Minibinder variants against Gloeobacter violaceus acylphosphatase

The target is acylphosphatase from Gloeobacter violaceus.

Target sequence: MATAVRAHVWVGGKVQGVYFRAATREAAQRQGVAGWVRNLPDGRVEAVFEGPPAAVQRLIDWCRQGPPAAVVEQLRVAYELPEGLTHFEVLRS

Starting binder: DPTVILELIIVKQKDKKGKEVWRIIRARFFTRDPDPLYFFSDNVFDKNHKKQLKKEIEKFLAQ

The two are predicted to dock like this:
């Protein structure tokens, strides 16, 4: 029985205006991970990943690099109880 | 928040030799969830860091 995990991630650095949200959706879709991603007013990117533990961890690791133009300096990761999400979306801030 | 179980803050820093490394600067536990397998996924950082963090989480949950 596969167990889903939920990771709530805040990405800090030079991460807006660099295709971070679109790249995150592409990475999540490749891994079969549900969730969402959005820009925050404070300059961070906020994302939620729900799915198999290994796939969620690969997405967290991917967030440490981001797309080529990004400069990631900090992650905050909160592991939370899963909500049963089924799709990955880019949300408007 | 009863839905948050574990919080990590990690930052990119330079070591003594100028090499970029990722370091945990904060690890917080918000609940004593009895299912630790739920959170011991592969490779948050390097293997040694993950192993140490897993031991600390397991010790916390055993209390």

Nothing here is measured: all structures and effects on binding are computed predictions.

The first step mutates the binder's Thr3→Ile, and we'd expect weaker binding than from the starting design. Thr3, in the opening loop, makes a backbone hydrogen bond with target Leu81. The variant cannot be placed reliably on the target. Isoleucine has the same backbone groups, so that bond alone doesn't explain the loss. The start remains the incumbent, the best design so far, on which each step builds.

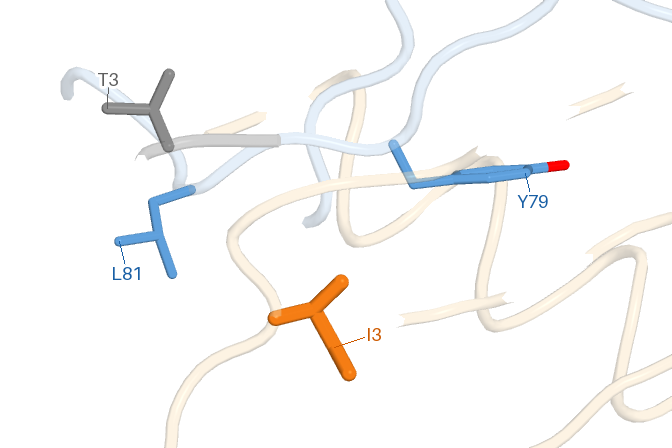
Thr3→Ile overlaid on the earlier pose, with the old side chain gray, the new one orange, and target Tyr79 and Leu81 blue. The close-ups each come from a single predicted structure, whose polar contacts are dashed; the text follows the consensus of the predictions, so the two can differ.

With Pro36→Phe, in the binder's first helix, the predicted grip is far tighter than before. Neither residue touches the target steadily, but the pose shifts: binder Phe39 and Phe40 now rest against target Val5, and binder Glu7 against target Ala78. Proline constrains the backbone, so replacing it may let the helix settle differently. This variant becomes the incumbent.

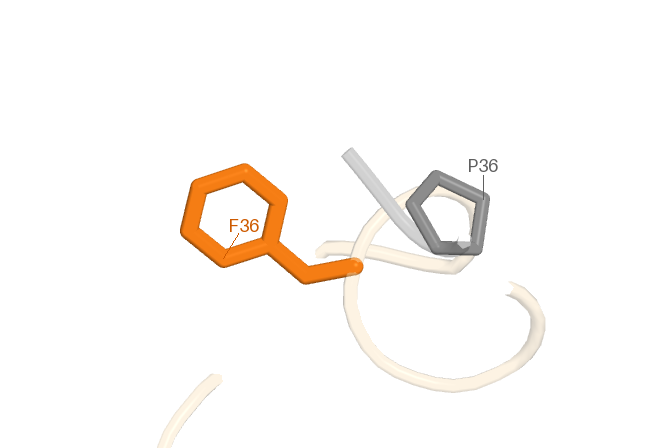
Pro36→Phe, with no target residue near enough to draw.

Next, Ile9→Val with Phe40→Ser is compared with the incumbent, and its modelled binding is judged far worse. In the first strand, binder position 9 trades target Gln74 for Arg76. On the helix, small, polar serine loses the ring's packing against target Val5 and Tyr79, and binder Asp46 loses its salt bridge to target Arg64. Lost hydrophobic contact is a plausible cause, though the two mutations aren't separated.

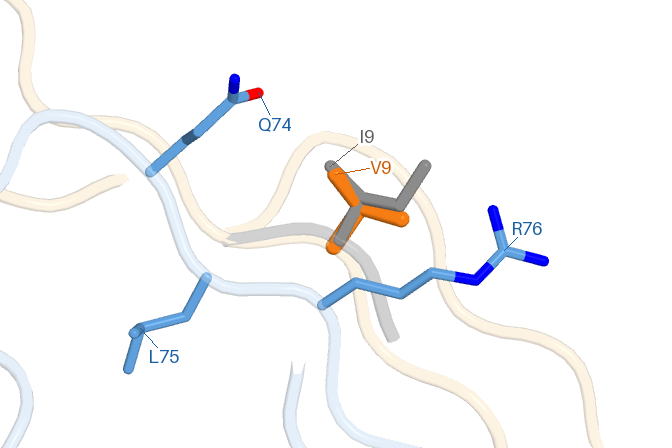
Ile9→Val beside target Gln74, Leu75 and Arg76.

For Phe40→Val alone, we'd expect much weaker binding than the incumbent's. Valine keeps neither contact with target Val5 and Tyr79, and the binder's packing on target Ala78, Glu80 and Leu81 goes too. In this design, the shorter side chain apparently cannot reach the surface that phenylalanine covers.

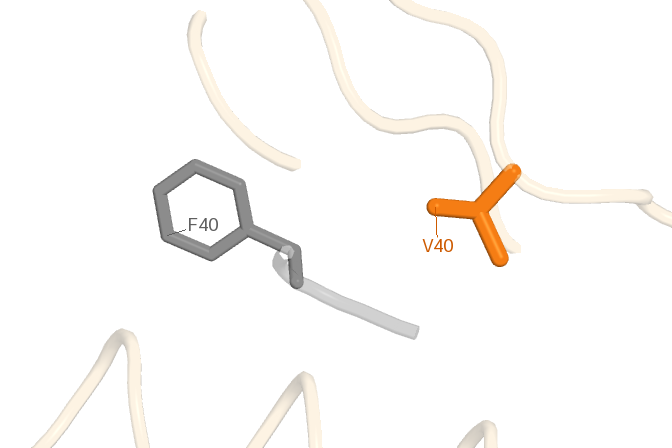
Phe40→Val, with the old binder overlaid on the new pose and no target residue in drawing range.

Phe39→Leu, next door on the helix, leaves the computed grip about as tight as before. Phenylalanine lies against target Val5, while leucine only grazes Val5 and Pro53. An aromatic ring seems dispensable here, at least with leucine in its place. The incumbent keeps Phe39.

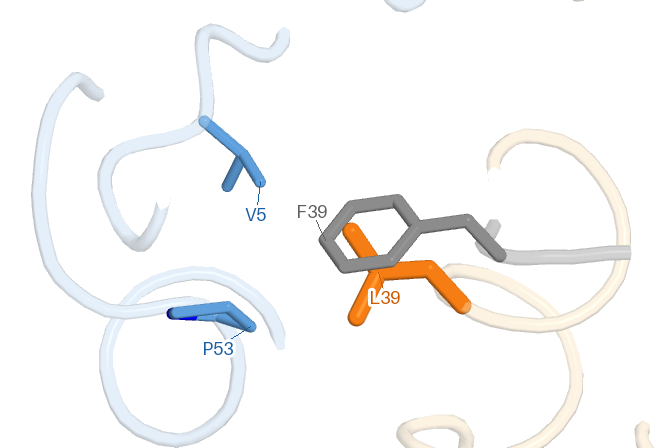
Phe39→Leu near target Val5 and Pro53.

Set against the incumbent, Ile5→Tyr with Phe45→Ile is predicted to bind far worse. Binder Ile5 pairs with the backbone of target Tyr79 and leans on Leu81, while binder Phe45, in a loop, hydrogen-bonds through its backbone to target Gln57. The variant has no dependable placement. Tyrosine may be too bulky beside Leu81, but either mutation could be responsible.

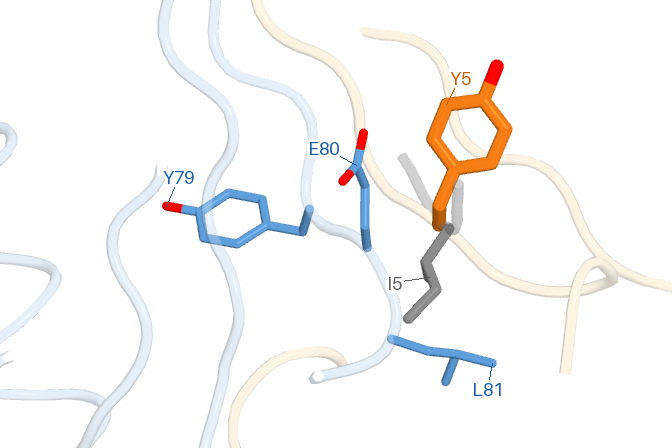
Ile5→Tyr beside target Tyr79, Glu80 and Leu81.

From Phe39→Asp with His49→Leu, we'd expect much weaker binding. Position 39 lets go of target Val5, and position 49, in the second helix, loses its hydrogen bond to target Arg64. Binder Phe60 and Leu61 replace Phe40 against target Tyr79, suggesting a rearrangement. A carboxylate is costly to bury against valine, which may contribute.

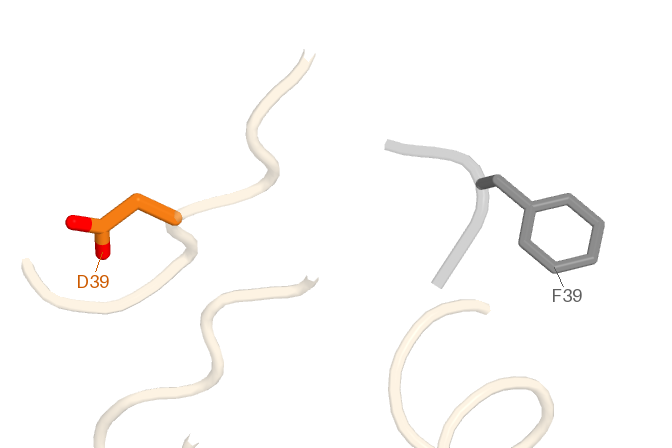
Phe39→Asp, with the old binder superposed on the new pose and no target residue close enough to show.

Ile10→Met with Trp22→Asp gives a far looser predicted grip. Binder Ile10 pairs with the backbone of target Leu75, and Trp22, on the binder's second strand, spreads over target Arg64, Val72, Glu73 and Gln74. No trustworthy pose emerges for the variant. Aspartate would cover much less surface and bring negative charge near Glu73, though methionine may share the blame.

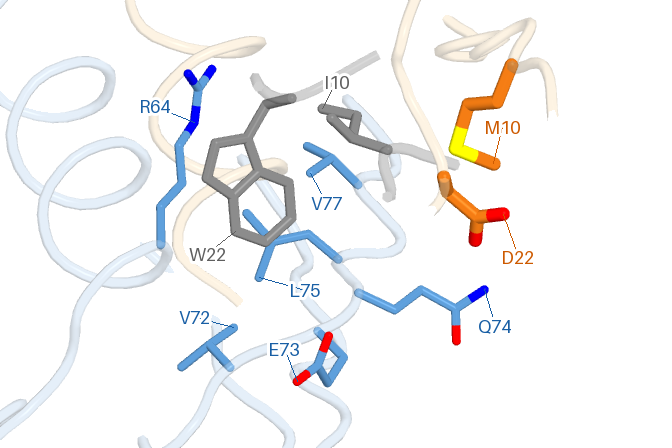
Ile10→Met and Trp22→Asp on the earlier pose, with target Arg64, Val72 to Leu75, and Val77.

Leu8→Phe with Lys12→His, both in the first strand, is judged worse than the incumbent in modelled binding. Phe8 keeps the backbone bond to target Val77 and adds packing on Val77 and Tyr79. His12 keeps lysine's contacts with target Glu73 but loses the hydrogen bond to the backbone of Val72. Lysine's long reach may be worth more than the added packing.

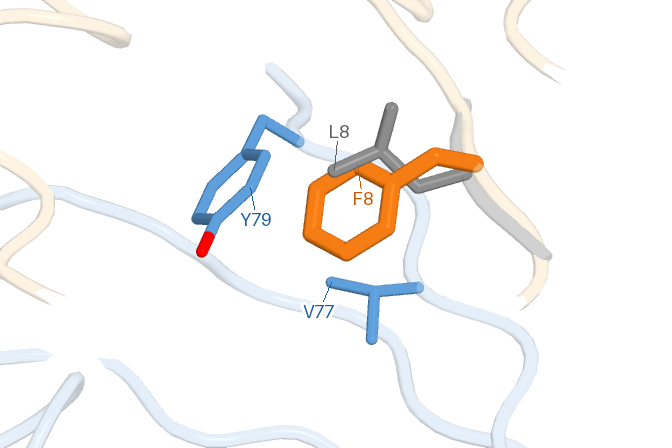
Leu8→Phe beside target Val77 and Tyr79.

For Glu7→Gly with Phe39→Ile, expected binding is far weaker. In the incumbent, Glu7 forms a salt bridge with target Arg76 and touches Ala78, while Phe39 meets target Val5. The variant's position on the target is uncertain. Glycine removes the charge and generally destabilizes strands, a reasonable explanation, although the isoleucine isn't tested alone.

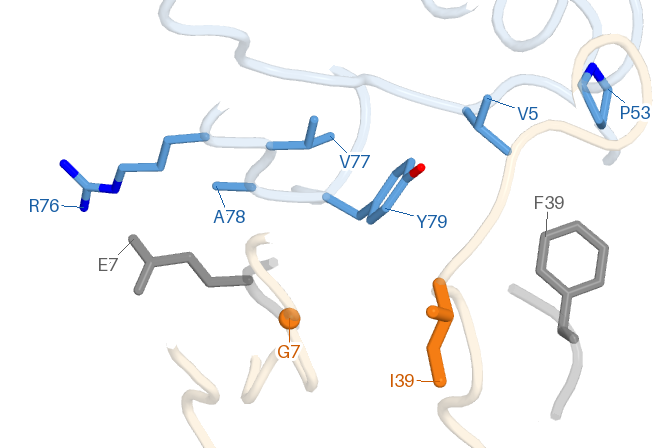
Glu7→Gly and Phe39→Ile on the earlier pose, with target Val5, Pro53 and Arg76 to Tyr79.

After Thr3→Arg, the modelled grip is essentially no tighter or looser. Arginine preserves both the backbone bond and the packing with target Leu81, although binder Val4 slips off target Glu80. The position seems to have room for a long polar side chain. Thr3 stays.

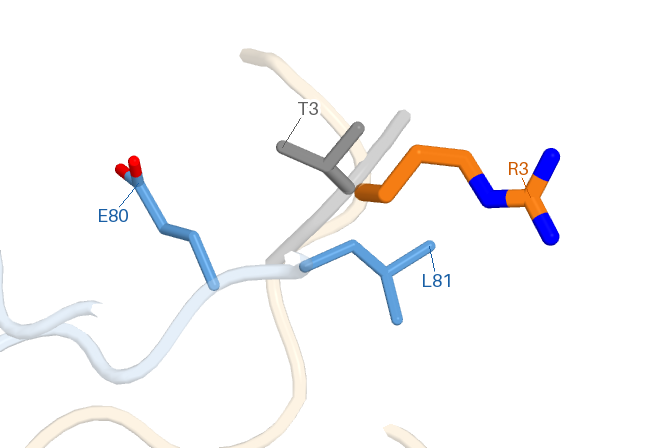
Thr3→Arg next to target Glu80 and Leu81.

When Phe40→Asn with Asp46→Asn is weighed against the incumbent, its computed binding comes out far worse. Neither asparagine holds a steady contact. Position 40 gives up target Val5 and Tyr79, and loop position 46 gives up its salt bridge to target Arg64. Removing the charge should ease repulsion from nearby target Asp61, but any such relief appears too small to compensate.

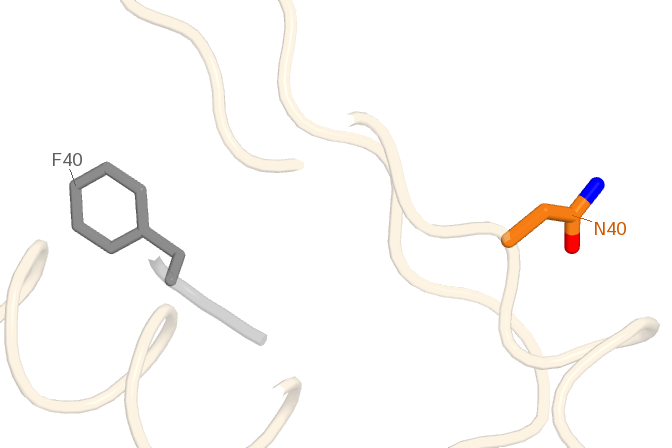
Phe40→Asn, with the old binder laid over the new pose and no target residue near enough to include.

For Ile5→Leu with His49→Ile, we'd expect much stronger binding. Leu5 keeps the backbone bond to target Tyr79 but no longer leans on Leu81. Ile49 replaces a hydrogen bond to target Arg64 with packing, and binder Phe45 gains contact with target Arg58. Arginine's carbon stem can accept hydrophobic neighbours, which may outweigh the packing lost elsewhere. Neither mutation can be credited alone, and both enter the new incumbent.

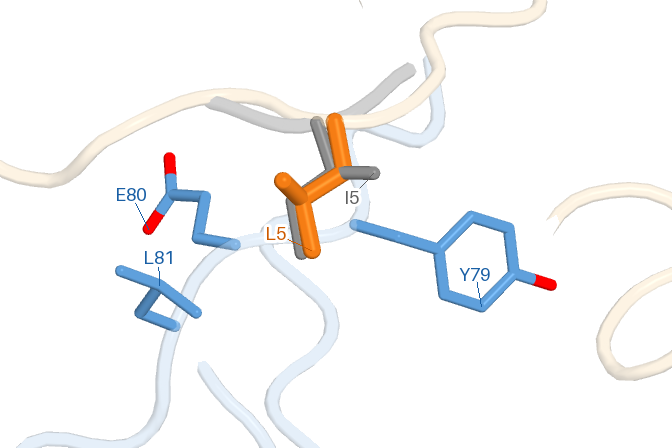
Ile5→Leu alongside target Tyr79, Glu80 and Leu81.

Glu7→Tyr with Ile10→Asp loosens the predicted grip. Tyr7 makes a hydrogen bond to target Arg76 where glutamate had a salt bridge. Asp10 keeps its backbone pairing but exchanges packing on target Arg64 and Leu75 for a salt bridge with Arg64. Binder Asp46 and Ile49 both lose that arginine, so the new ion pair may simply displace existing partners.

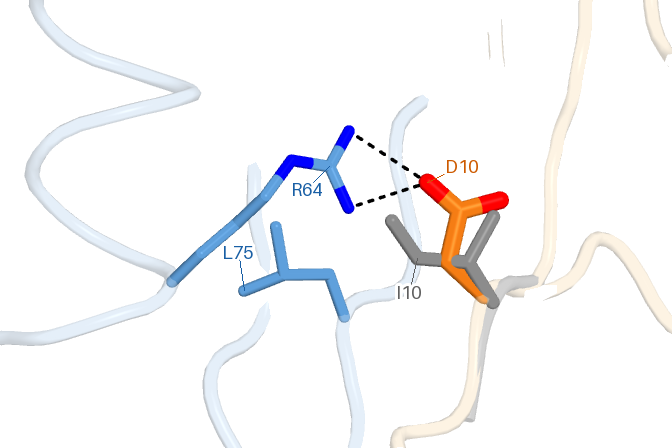
Ile10→Asp with target Arg64 and Leu75.

Val4→Ser with Ile10→Pro is rated far below the incumbent in predicted binding. Binder Val4 only brushes target Ala78 to Glu80, whereas Ile10 both packs and shares a backbone bond with target Leu75. The variant finds no convincing pose. Proline lacks an amide hydrogen and fits strands poorly, so disrupted pairing is the likelier cause.

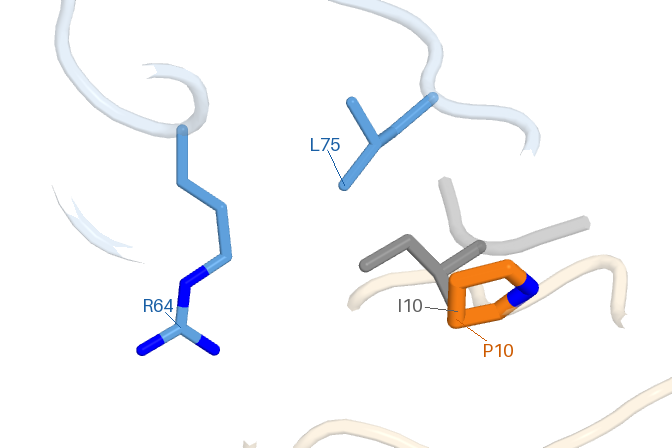
Ile10→Pro with target Arg64 and Leu75.

With Pro2→Asn and Phe40→Val, we'd expect stronger binding. Pro2 rests on target Glu80. Asn2 keeps that contact, packs against target Arg6, and hydrogen-bonds to both Arg6 and the backbone of Leu81. Val40 retains the contact with target Tyr79, unlike in its earlier appearance. By now Phe40 has already left target Val5, so shrinking it may cost less. Asparagine's new bonds plausibly help, but their effect isn't isolated. Both mutations are carried forward.

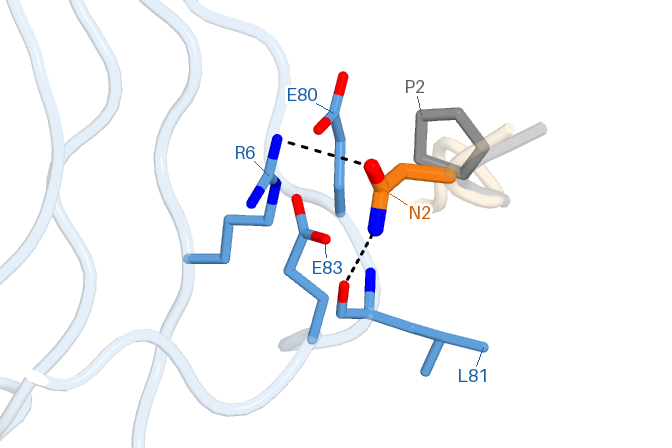
Pro2→Asn among target Arg6, Glu80, Leu81 and Glu83.

Phe45→Gly leaves the computed grip roughly unchanged. The ring lies across target Ala54, Gln57 and Arg58, while glycine merely skims target Asp61. Binder Asp46 gains packing on target Arg64, and binder Asn2 loses its hydrogen bond to target Arg6. These contacts don't explain why removing the ring costs so little. The incumbent retains Phe45.

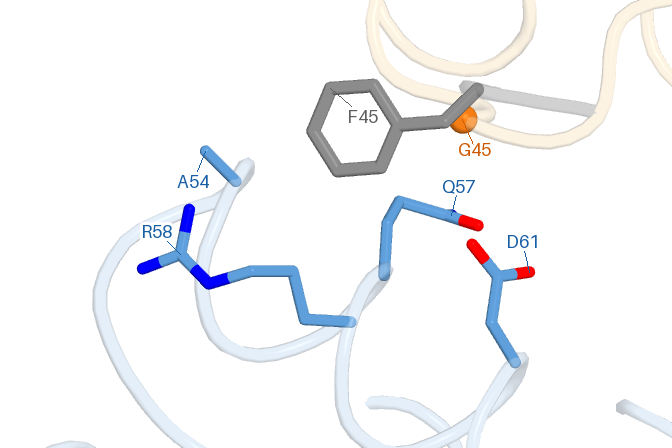
Phe45→Gly near target Ala54, Gln57, Arg58 and Asp61.

Compared with the incumbent, Leu6→Ala with Phe36→Val is modelled as binding far worse. Ala6 keeps the backbone bond to target Tyr79 but loses leucine's packing on it, and Val36 loses phenylalanine's faint touch on the same residue. Binder Leu5 picks up contact there, apparently without making up the difference. Hydrophobic cover around this tyrosine may matter beyond the backbone pairing.

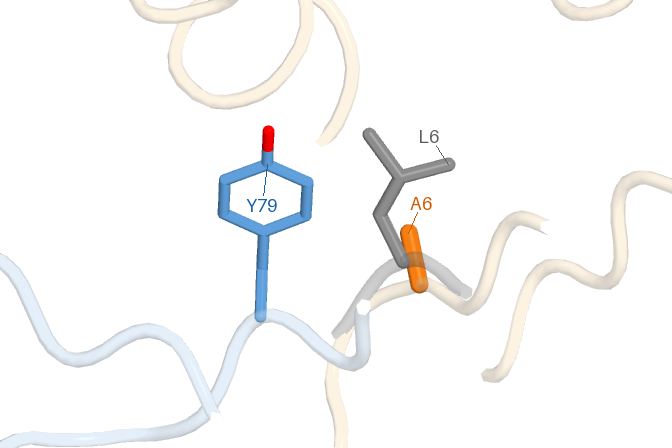
Leu6→Ala beside target Tyr79.

For Trp22→Gln, we'd expect weaker binding. Tryptophan spans target Arg64 and Val72 through Leu75, and glutamine reaches only Arg64. Binder Lys12 and Ile49 also lose their packing on target Glu73 and Arg64, respectively. This single mutation suggests that the broad indole both covers the patch and supports neighbouring contacts. Trp22 stays.

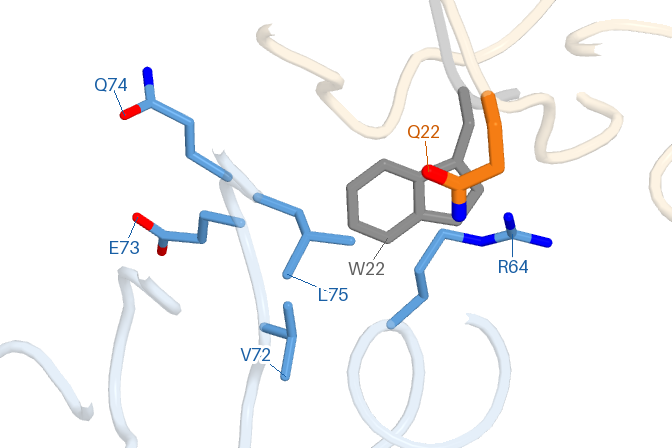
Trp22→Gln with target Arg64 and Val72 to Leu75.

The best design overall carries Pro2→Asn, Ile5→Leu, Pro36→Phe, Phe40→Val and His49→Ile. It is predicted to bind far better than the start, with a confidently modelled interface.

Final binder: DNTVLLELIIVKQKDKKGKEVWRIIRARFFTRDPDFLYFVSDNVFDKNIKKQLKKEIEKFLAQ

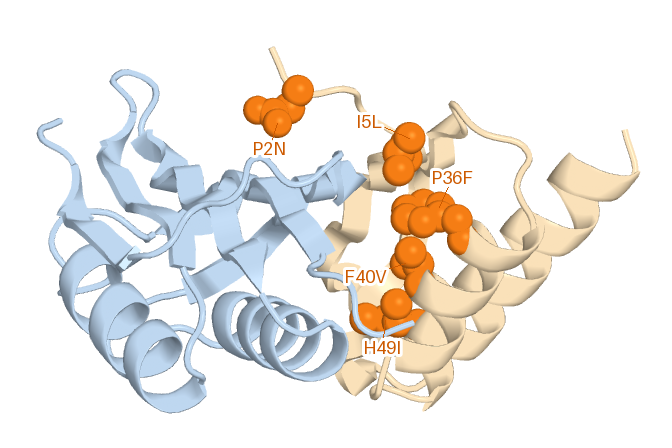
The whole final complex, with the target pale blue, the binder pale orange, and side chains that differ from the start as orange spheres.

The predictions favor a binder that pairs its backbone along the target from Glu73 to Leu81, using binder positions 3, 5, 6, 8, 10 and 12. On that stretch they favor leucine at 6 against target Tyr79, glutamate at 7 opposite target Arg76, isoleucine at 10 by target Leu75, and lysine at 12 reaching the backbone of target Val72. Asparagine at 2 adds hydrogen bonds at the end. Most of these preferences come from paired mutations, so treat them as inferences.

Beyond the strand, the clearest preferences are for a broad aromatic at binder position 22 and phenylalanine over proline at 36, the latter probably acting indirectly. Hydrophobic residues at 39 and 40 suit target Val5 and Tyr79, with the size needed at 40 depending on the rest of the design. Target Arg64 is well served by an acid at binder position 46 and isoleucine at 49. The binder tolerates arginine at 3, leucine at 39 and glycine at 45.

The predictions argue against glycine or proline within the pairing strand, polar replacements at 22, 39 or 40, and new salt bridges that come at the expense of established contacts.